# A nanobody against a Polaribacter PLAT domain

How do you hold on to a protein surface made largely of loops, where greasy side chains sit among amides, hydroxyls and exposed backbone? Every polar group a binder covers must give up its water and needs a partner in return, while every nonpolar patch asks for a matching shape. That was the problem posed by this site on a PLAT domain-containing protein from Polaribacter.

The target sequence, possibly one domain of the protein: MKLKIIFLVSLLAFLGCSETTETTLELCNECVIIDNNLYNKTATTGYNISNAVLNGDLLTVNIAASGCDGNSWSATLVDANLILESNPTQRNIKINFVNKEACLAVWSKDFTFNISHLKESNTTILLNLYGWDSQIQY

The starting binder, a 114-residue nanobody: QVQLVESGGGLVQAGGSLRLSCAASGSLSGVKQMGWYRQAPGKQRELVAAILSSGSIYYADSVKGRFTLSRDNAKNTVYLQMNSLKPEDTAVYYCNVLKKTDYWGQGTQVTVSS

Predicted starting complex, target first:
């Protein structure tokens, strides 16, 4: 006499959450980033450029700042993503410098950047490095 | 040091014209670029037009053929003639000089109405 099987169908409704995209800028040491927004946001205080030397595709920039030993410093070369049409063509570049050292001694460190991606052809370009007086011929 | 004073901003109807002026004072030796940036609400500042150290003039693609940058050397003044203005040209316009570092004016508002 009558078997009542009650099937409990559990309907799991997954309410779709909006995908939240958190953009964290990866700050890399001695790398080159071509990004106009980053160029415009990059602070230019807290360091001085004491030297800039180009050898082939390698730009070496000496950065002086207050710190403990400079070993935890990070520097990124940021290009404005603009080809400034002239003869030679020009590009604007800037150092994004990260210093979390709290000591007051003055240190300097070399940072070397491979700038080969800033050049679209064999054509000479001029680099306008923010905080450096001379234009750099590449 | 360099000081920059802008003038000539305002409200204009689409298709109209404005002329911005920037009077520069101080040391102008060693200038790498001089010209105009603009910043619309909620957007990043962008280079509009500049005189480069070579003497060449750069224009952003969005303004080519409509805007003309010129300089009066006797007055140390640069002008931005803005013709055929569009609503998307609405921004604060900043005079800029790049030497070792940047020098900025205080900005002048340009508003282009439909």
């Amino acid at each position: 006499m009558k078997l009542k099987i009650i099937f409990l169908v559990s309907l799991l409704a997954f309410l779709g959450c909006s995908e939240t995209t958190e953009t964290t800028l990866e700050l890399c040491n001695e790398c080159v980033i071509i990004d106009n927004n980053l160029y415009n946001k990059t602070a230019t205080t807290g360091y001085n450029i004491s030297n800039a030397v180009l050898n082939g595709d390698l730009l070496t920039v000496n950065i002086a700042a207050s710190g403990c030993d400079g070993n935890s410093w990070s520097a990124t070369l940021v290009d404005a993503n603009l080809i400034l049409e002239s003869n030679p063509t020009q590009r604007n570049i800037k150092i994004n410098f990260v210093n979390k050292e709290a000591c007051l001694a003055v240190w300097s460190k070399d940072f070397t950047f491979n700038i080969s991606h800033l050049k679209e052809s064999n054509t000479t370009i001029l680099l306008n490095l923010y905080g450096w007086d001379s234009q750099i011929q590449y | 040091q360099v000081q920059l004073v802008e003038s000539g901003g305002g409200l204009v109807q689409a298709g109209g014209s404005l002329r911005l002026s920037c009077a520069a004072s101080g040391s102008l030796s060693g200038v790498k670029q001089m010209g105009w940036y603009r910043q619309a609400p909620g957007k990043q500042r962008e280079l509009v037009a500049a005189i480069l150290s070579s003497g060449s003039i750069y224009y952003a693609d969005s303004v080519k053929g409509r805007f003309t940058l010129s300089r009066d050397n006797a007055k140390n003044t640069v002008y931005l003639q803005m013709n055929s203005l569009k609503p998307e040209d609405t921004a604060v316009y900043y005079c800029n000089v790049l030497k070792k570092t940047d020098y900025w004016g205080q900005g002048t508002q340009v508003t282009v109405s439909s």

Every structure and outcome here was computed, and none came from an assay. Residues are numbered sequentially along each chain, without an antibody numbering scheme.

In the starting model, the binder's CDR1 reached the target's Asn92, Asn128 and the stretch from Trp132 to Gln135. CDR2 covered the target's Leu84, Ser86 and Gln90, CDR3 ran along Tyr130 to Asp133, and the framework met Asn40 and Leu82. A script chose the swaps, and each mutant was compared with the incumbent, the best design up to that point.

## The CDR1 and CDR2 contacts

With the swap of serine 53 to isoleucine, in CDR2, predicted binding weakened. The binder's serine had hydrogen-bonded to the target's Gln90, and the mutant could not be placed on the target with confidence. Isoleucine has no hydroxyl and adds branched bulk, so either the missing bond or crowding could have been responsible.

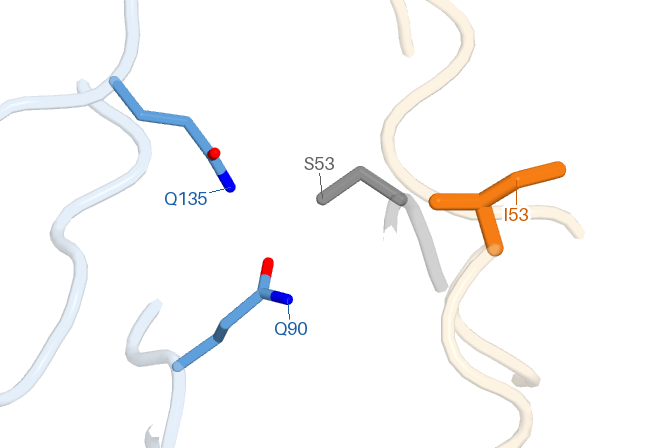
Serine 53 to isoleucine near the target's Gln90 and Gln135, with the old side chain in gray, the new one in orange and target residues in blue. These views use one predicted model apiece and draw its polar contacts as dashes; the discussion ignores those that don't recur across predictions.

Where CDR1 took the swap of lysine 32 to proline, modelled affinity slipped. The lysine had lain against the target's Asn128 and Gln135 and hydrogen-bonded to the backbone of Trp132 and Asp133. No reliable arrangement emerged for the mutant. Proline has neither the reach nor the donor group for those bonds, and its ring may also have strained the loop.

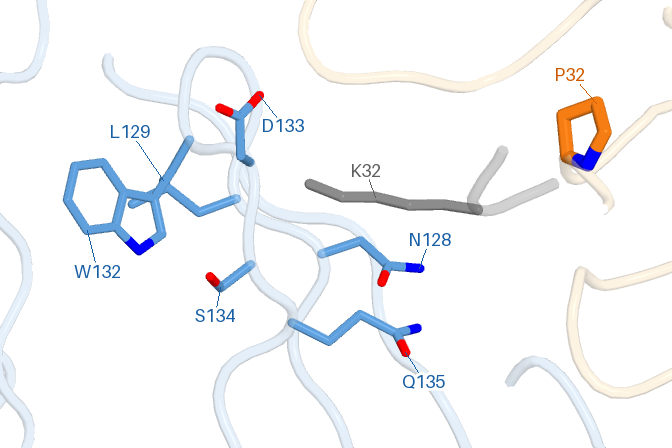
Lysine 32 to proline, laid onto the earlier pose, with the target's Asn128, Leu129 and Trp132 through Gln135.

Compared with the incumbent, the mutant carrying serine 56 to threonine showed a loss of predicted affinity. This CDR2 serine had rested against the target's Ser86, and after the swap the binding geometry was uncertain. Threonine keeps the hydroxyl and adds only a methyl group. Perhaps space was tight, but the contacts did not settle the matter.

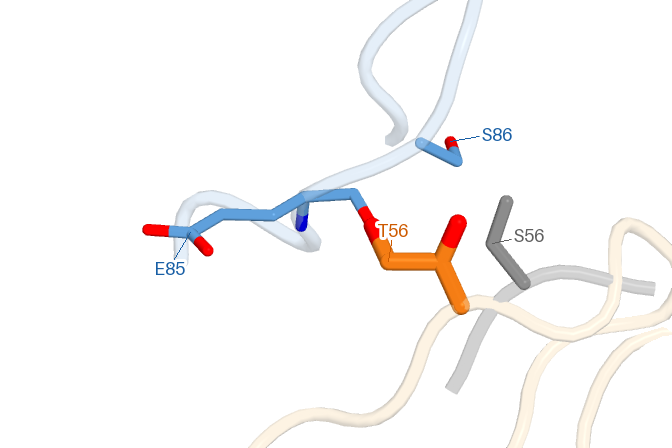
Serine 56 to threonine beside the target's Glu85 and Ser86.

With lysine 32 changed to isoleucine, computed binding weakened, and the model gave no trustworthy complex. Isoleucine offers hydrocarbon surface without proline's backbone constraint, yet it too cannot bond to the backbone of the target's Trp132 and Asp133. Taken together, the two mutants suggested that lysine's long reach and charged tip were what mattered.

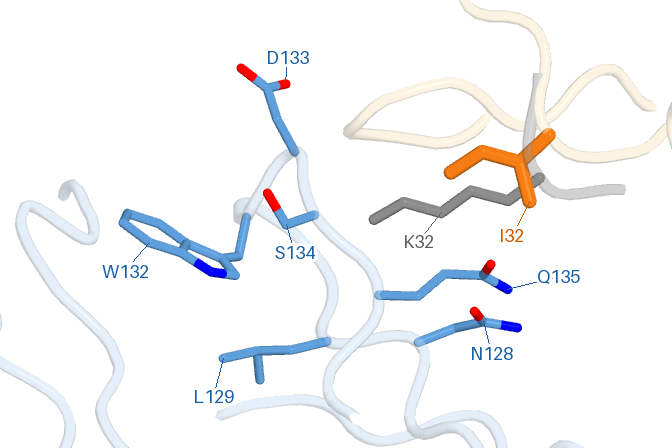
Lysine 32 to isoleucine, superimposed on the earlier pose, with the target's Asn128, Leu129 and Trp132 through Gln135.

Where the swap was glutamine 33 to glycine, expected affinity fell. This CDR1 glutamine had formed a hydrogen bond with the target's Asn92, a natural pairing because amides both donate and accept. The mutant's position was unresolved. Removing the side chain presumably cost that bond and may have loosened the loop.

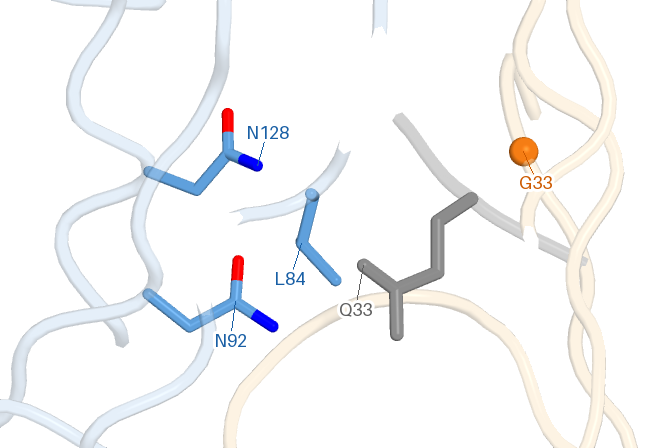
Glutamine 33 to glycine, laid onto the earlier pose, with the target's Leu84, Asn92 and Asn128.

Against the incumbent, the mutant with leucine 52 to valine lost predicted affinity. The CDR2 leucine had nestled against the target's Leu84 and Gln90, whereas the valine mutant could not be docked convincingly. Valine is also nonpolar, but it is shorter and branches closer to the backbone, so it probably could not fill the same space.

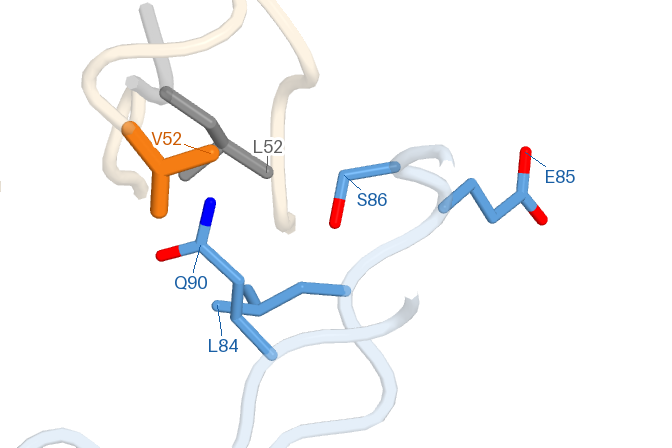
Leucine 52 to valine near the target's Leu84, Glu85, Ser86 and Gln90.

## Around the target's Tyr130 and Leu84

With aspartate 102 to asparagine, in CDR3, modelled binding weakened. The aspartate had leaned on the target's Tyr130 and hydrogen-bonded to it through the binder's own backbone, and the mutant had no well-defined placement. Asparagine keeps that backbone and nearly the same shape. That pointed to the negative charge, although the contacts revealed no charged partner.

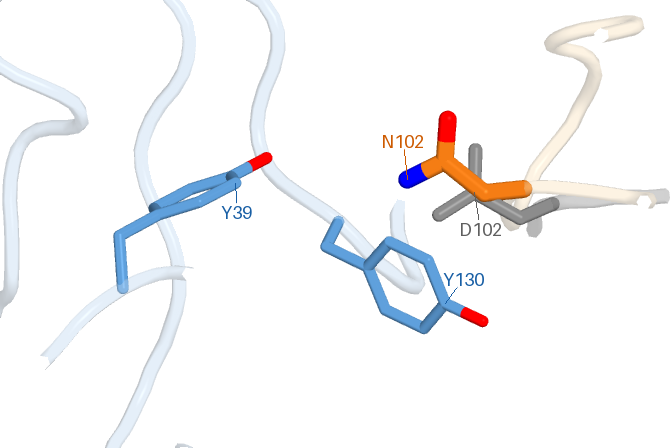
Aspartate 102 to asparagine, set onto the earlier pose, with the target's Tyr39 and Tyr130.

Where leucine 52 became histidine, computed affinity dropped, again without a dependable model of the complex. A flat, polar ring would be a poor substitute for leucine against the target's Leu84. Considered alongside valine, it suggested that both shape and nonpolar character counted here.

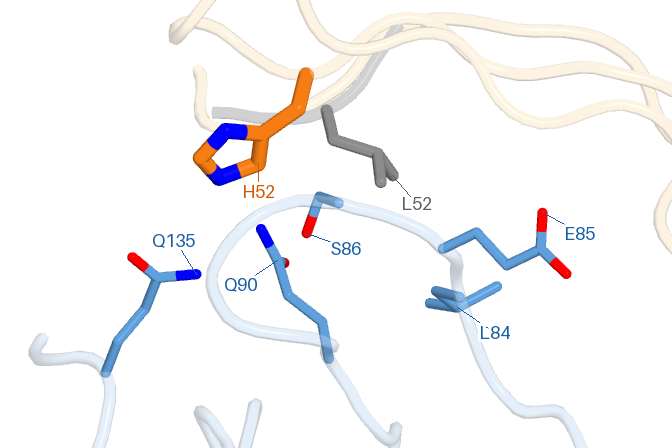
Leucine 52 to histidine, laid onto the earlier pose, with the target's Leu84, Glu85, Ser86, Gln90 and Gln135.

Relative to the incumbent, the mutant carrying threonine 101 to valine gained predicted affinity. Both residues at this CDR3 position sat against the target's Tyr130. Valine is almost threonine's shape, with a methyl in place of the hydroxyl, so it plausibly gave the aromatic ring a better partner with less water to shed. This mutant became the incumbent.

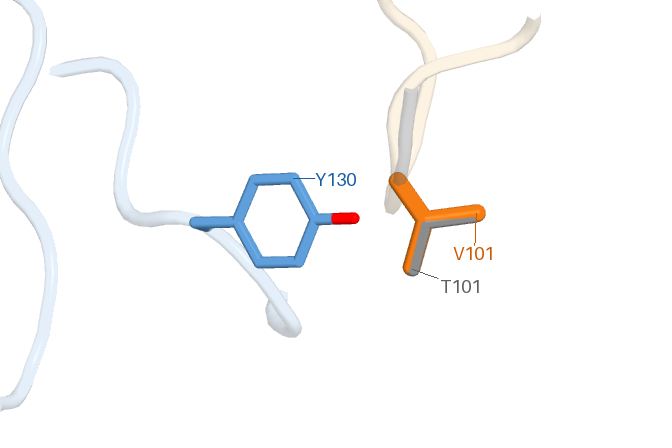
Threonine 101 to valine against the target's Tyr130.

With aspartate 102 to glutamate added, predicted binding improved greatly. The backbone hydrogen bond and the contact with the target's Tyr130 both persisted. Elsewhere, the binder's Tyr58 gained a contact with the target's Leu82, while its Ser53 lost the bond to Gln90.

Glutamate keeps the charge that asparagine had removed and carries it one carbon farther out, which may have let it sit more comfortably. The contacts alone did not explain so large a gain. The incumbent now carried Val101 and Glu102.

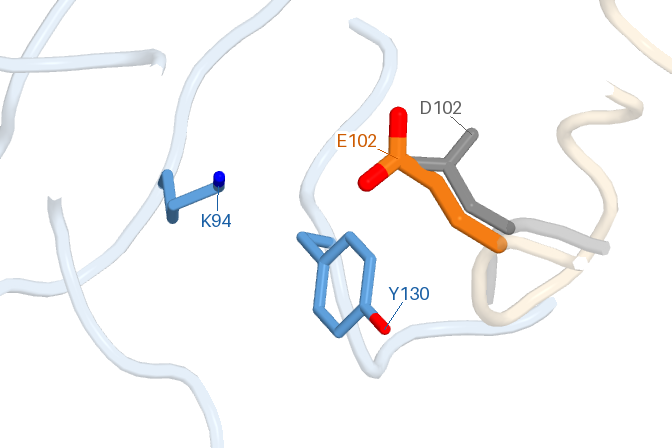
Aspartate 102 to glutamate with the target's Lys94 and Tyr130.

Where valine 101 gave way to serine, modelled affinity slipped. Valine had touched the target's Tyr130, but serine kept no lasting contact with the target, and the nanobody adopted a different pose. A small, polar side chain apparently offered the ring too little, in keeping with valine's advantage over threonine.

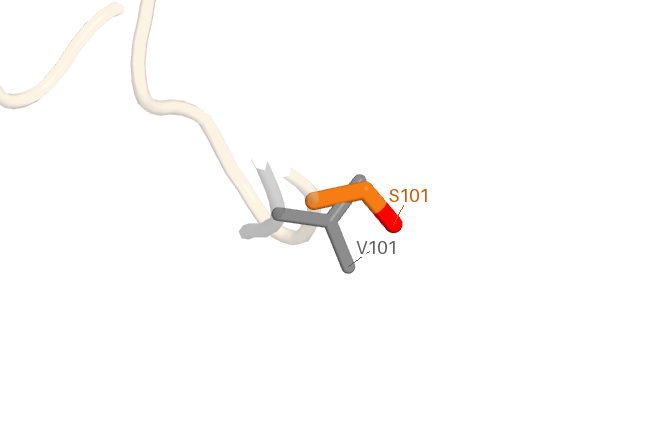
Valine 101 to serine, with the old binder laid onto the new pose and no target residue near enough to be drawn.

Compared with the incumbent, the mutant bearing valine 101 to isoleucine showed essentially no change in expected affinity. Isoleucine met the target's Tyr130 as valine had. The position seemed to want a branched hydrocarbon, with no evident reward for an extra carbon, and valine stayed.

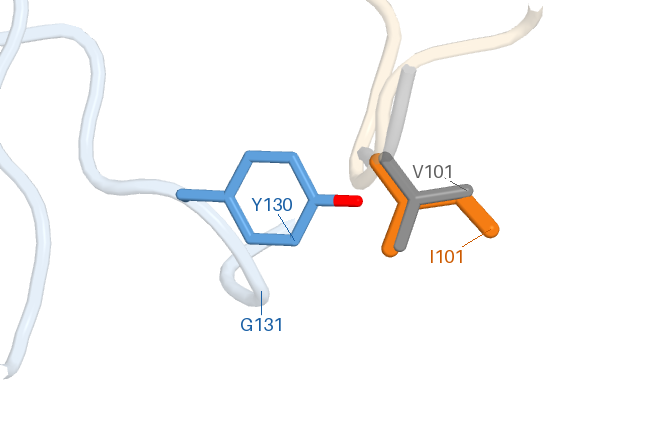
Valine 101 to isoleucine beside the target's Tyr130 and Gly131.

## The target's Gly131 stretch and the loop around Ser86

With lysine 100 to glycine, in CDR3, computed binding weakened sharply. The lysine had lain along the target's Gly131, Trp132 and Asp133, with a backbone-to-backbone hydrogen bond to Gly131. The mutant found no convincing seat on the target. Glycine could in principle make that bond, so the likelier causes were the lost side-chain surface, the lost positive charge near Asp133, or a floppier loop.

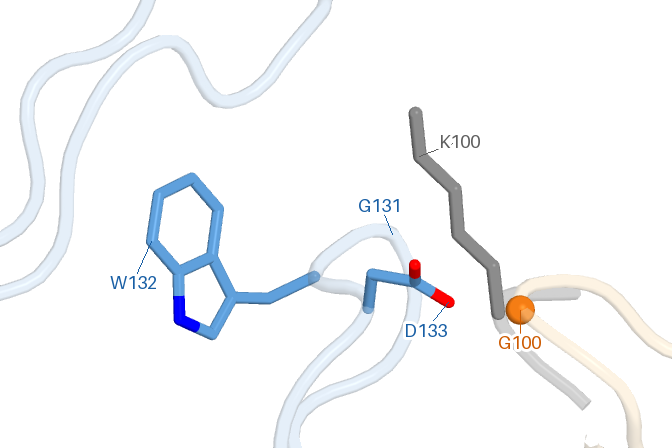
Lysine 100 to glycine, laid onto the earlier pose, with the target's Gly131, Trp132 and Asp133.

Where serine 53 was swapped to arginine, predicted affinity fell steeply, and the complex could not be modelled with any assurance. In this incumbent the serine only grazed the target's Gln90 and Gln135, so a lost hydrogen bond was an unlikely explanation. Arginine and isoleucine differ in chemistry but are both larger than serine, which suggested limited room.

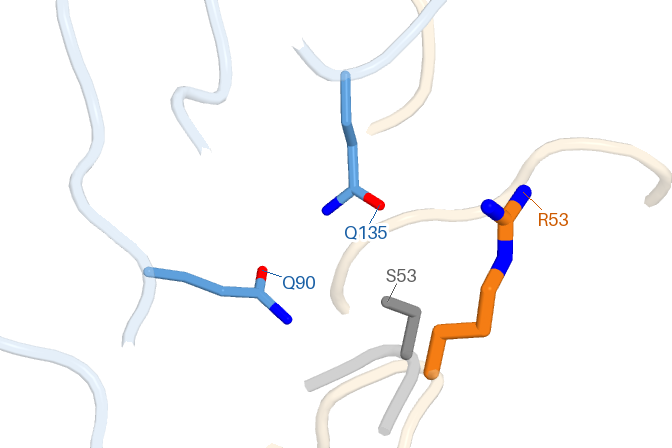
Serine 53 to arginine near the target's Gln90 and Gln135.

Against the incumbent, the mutant carrying serine 54 to aspartate showed a gain in modelled affinity. This CDR2 serine had only brushed the target's Ser86 and Gln90. Aspartate settled against Ser86 and hydrogen-bonded to the backbone of Asn87, a job that suits a carboxylate because it readily accepts a bond from a backbone NH.

The neighbors adjusted too. The binder's Leu52 gained contact with the target's Ser86 and its Ser53 recovered the bond to Gln90, while Ser56 lost touch with Ser86 and Tyr58 with Leu82. The new bonds probably outweighed those losses, and Asp54 was carried forward.

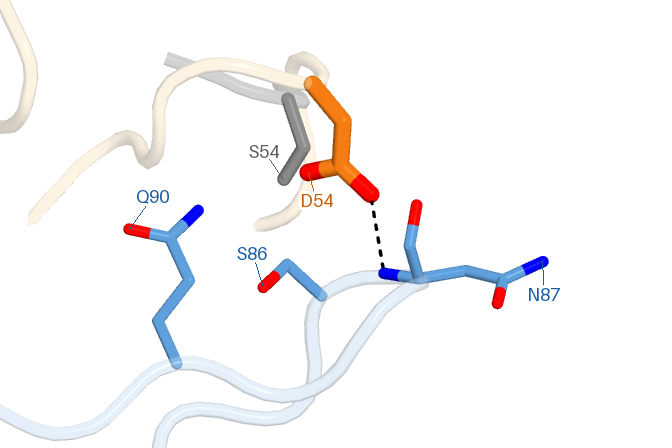
Serine 54 to aspartate with the target's Ser86, Asn87 and Gln90.

With leucine 52 to aspartate, predicted binding weakened drastically. Leucine had by now been covering the target's Leu84 and Ser86, and the mutant yielded no credible bound structure. Burying a charge against Leu84 would be costly, and like valine and histidine, aspartate could not reproduce leucine's nonpolar shape.

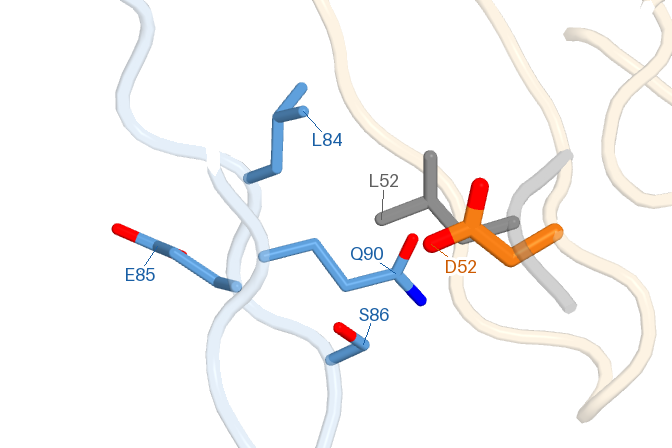
Leucine 52 to aspartate, superimposed on the earlier pose, with the target's Leu84, Glu85, Ser86 and Gln90.

## What this target wants

The best design overall combined threonine 101 to valine, aspartate 102 to glutamate and serine 54 to aspartate. Its predicted binding was far better than the starting nanobody's, and its interface was modelled with confidence.

Its sequence: QVQLVESGGGLVQAGGSLRLSCAASGSLSGVKQMGWYRQAPGKQRELVAAILSDGSIYYADSVKGRFTLSRDNAKNTVYLQMNSLKPEDTAVYYCNVLKKVEYWGQGTQVTVSS

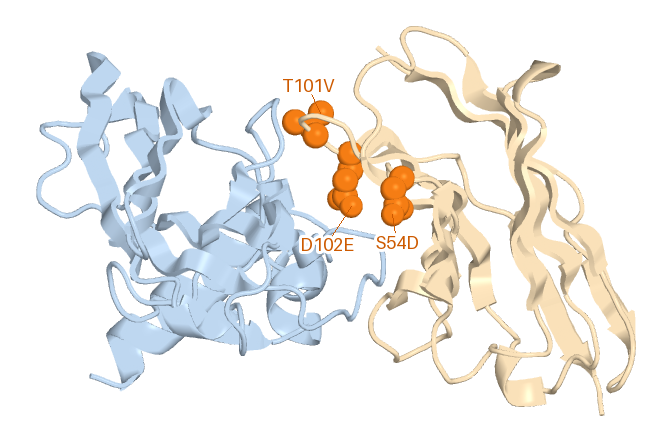
The whole final complex, with the target in pale blue, the binder in pale orange and the side chains that differ from the start as orange spheres.

In CDR3, the predictions favored a branched hydrocarbon at 101, valine or isoleucine, against the target's Tyr130. They favored glutamate at 102 beside the same tyrosine, and lysine at 100 along Gly131 to Asp133. In CDR1, they favored keeping Lys32 to reach the target's backbone at Trp132 and Asp133, and Gln33 to pair with its Asn92.

In CDR2, they favored leucine at 52 against the target's Leu84, small serines at 53 and 56, and aspartate at 54 for the backbone of Asn87. The binder's Gln44, Arg45, Leu47 and Tyr58 also met the target, at Asn37, Asn40, Leu82 and Leu84 respectively, but were never varied.

The predictions argued against extra bulk at 53 or 56, a shorter or polar residue at 52, a hydroxyl at 101, a neutral amide at 102, and stripping the long, polar side chains from 32, 33 or 100.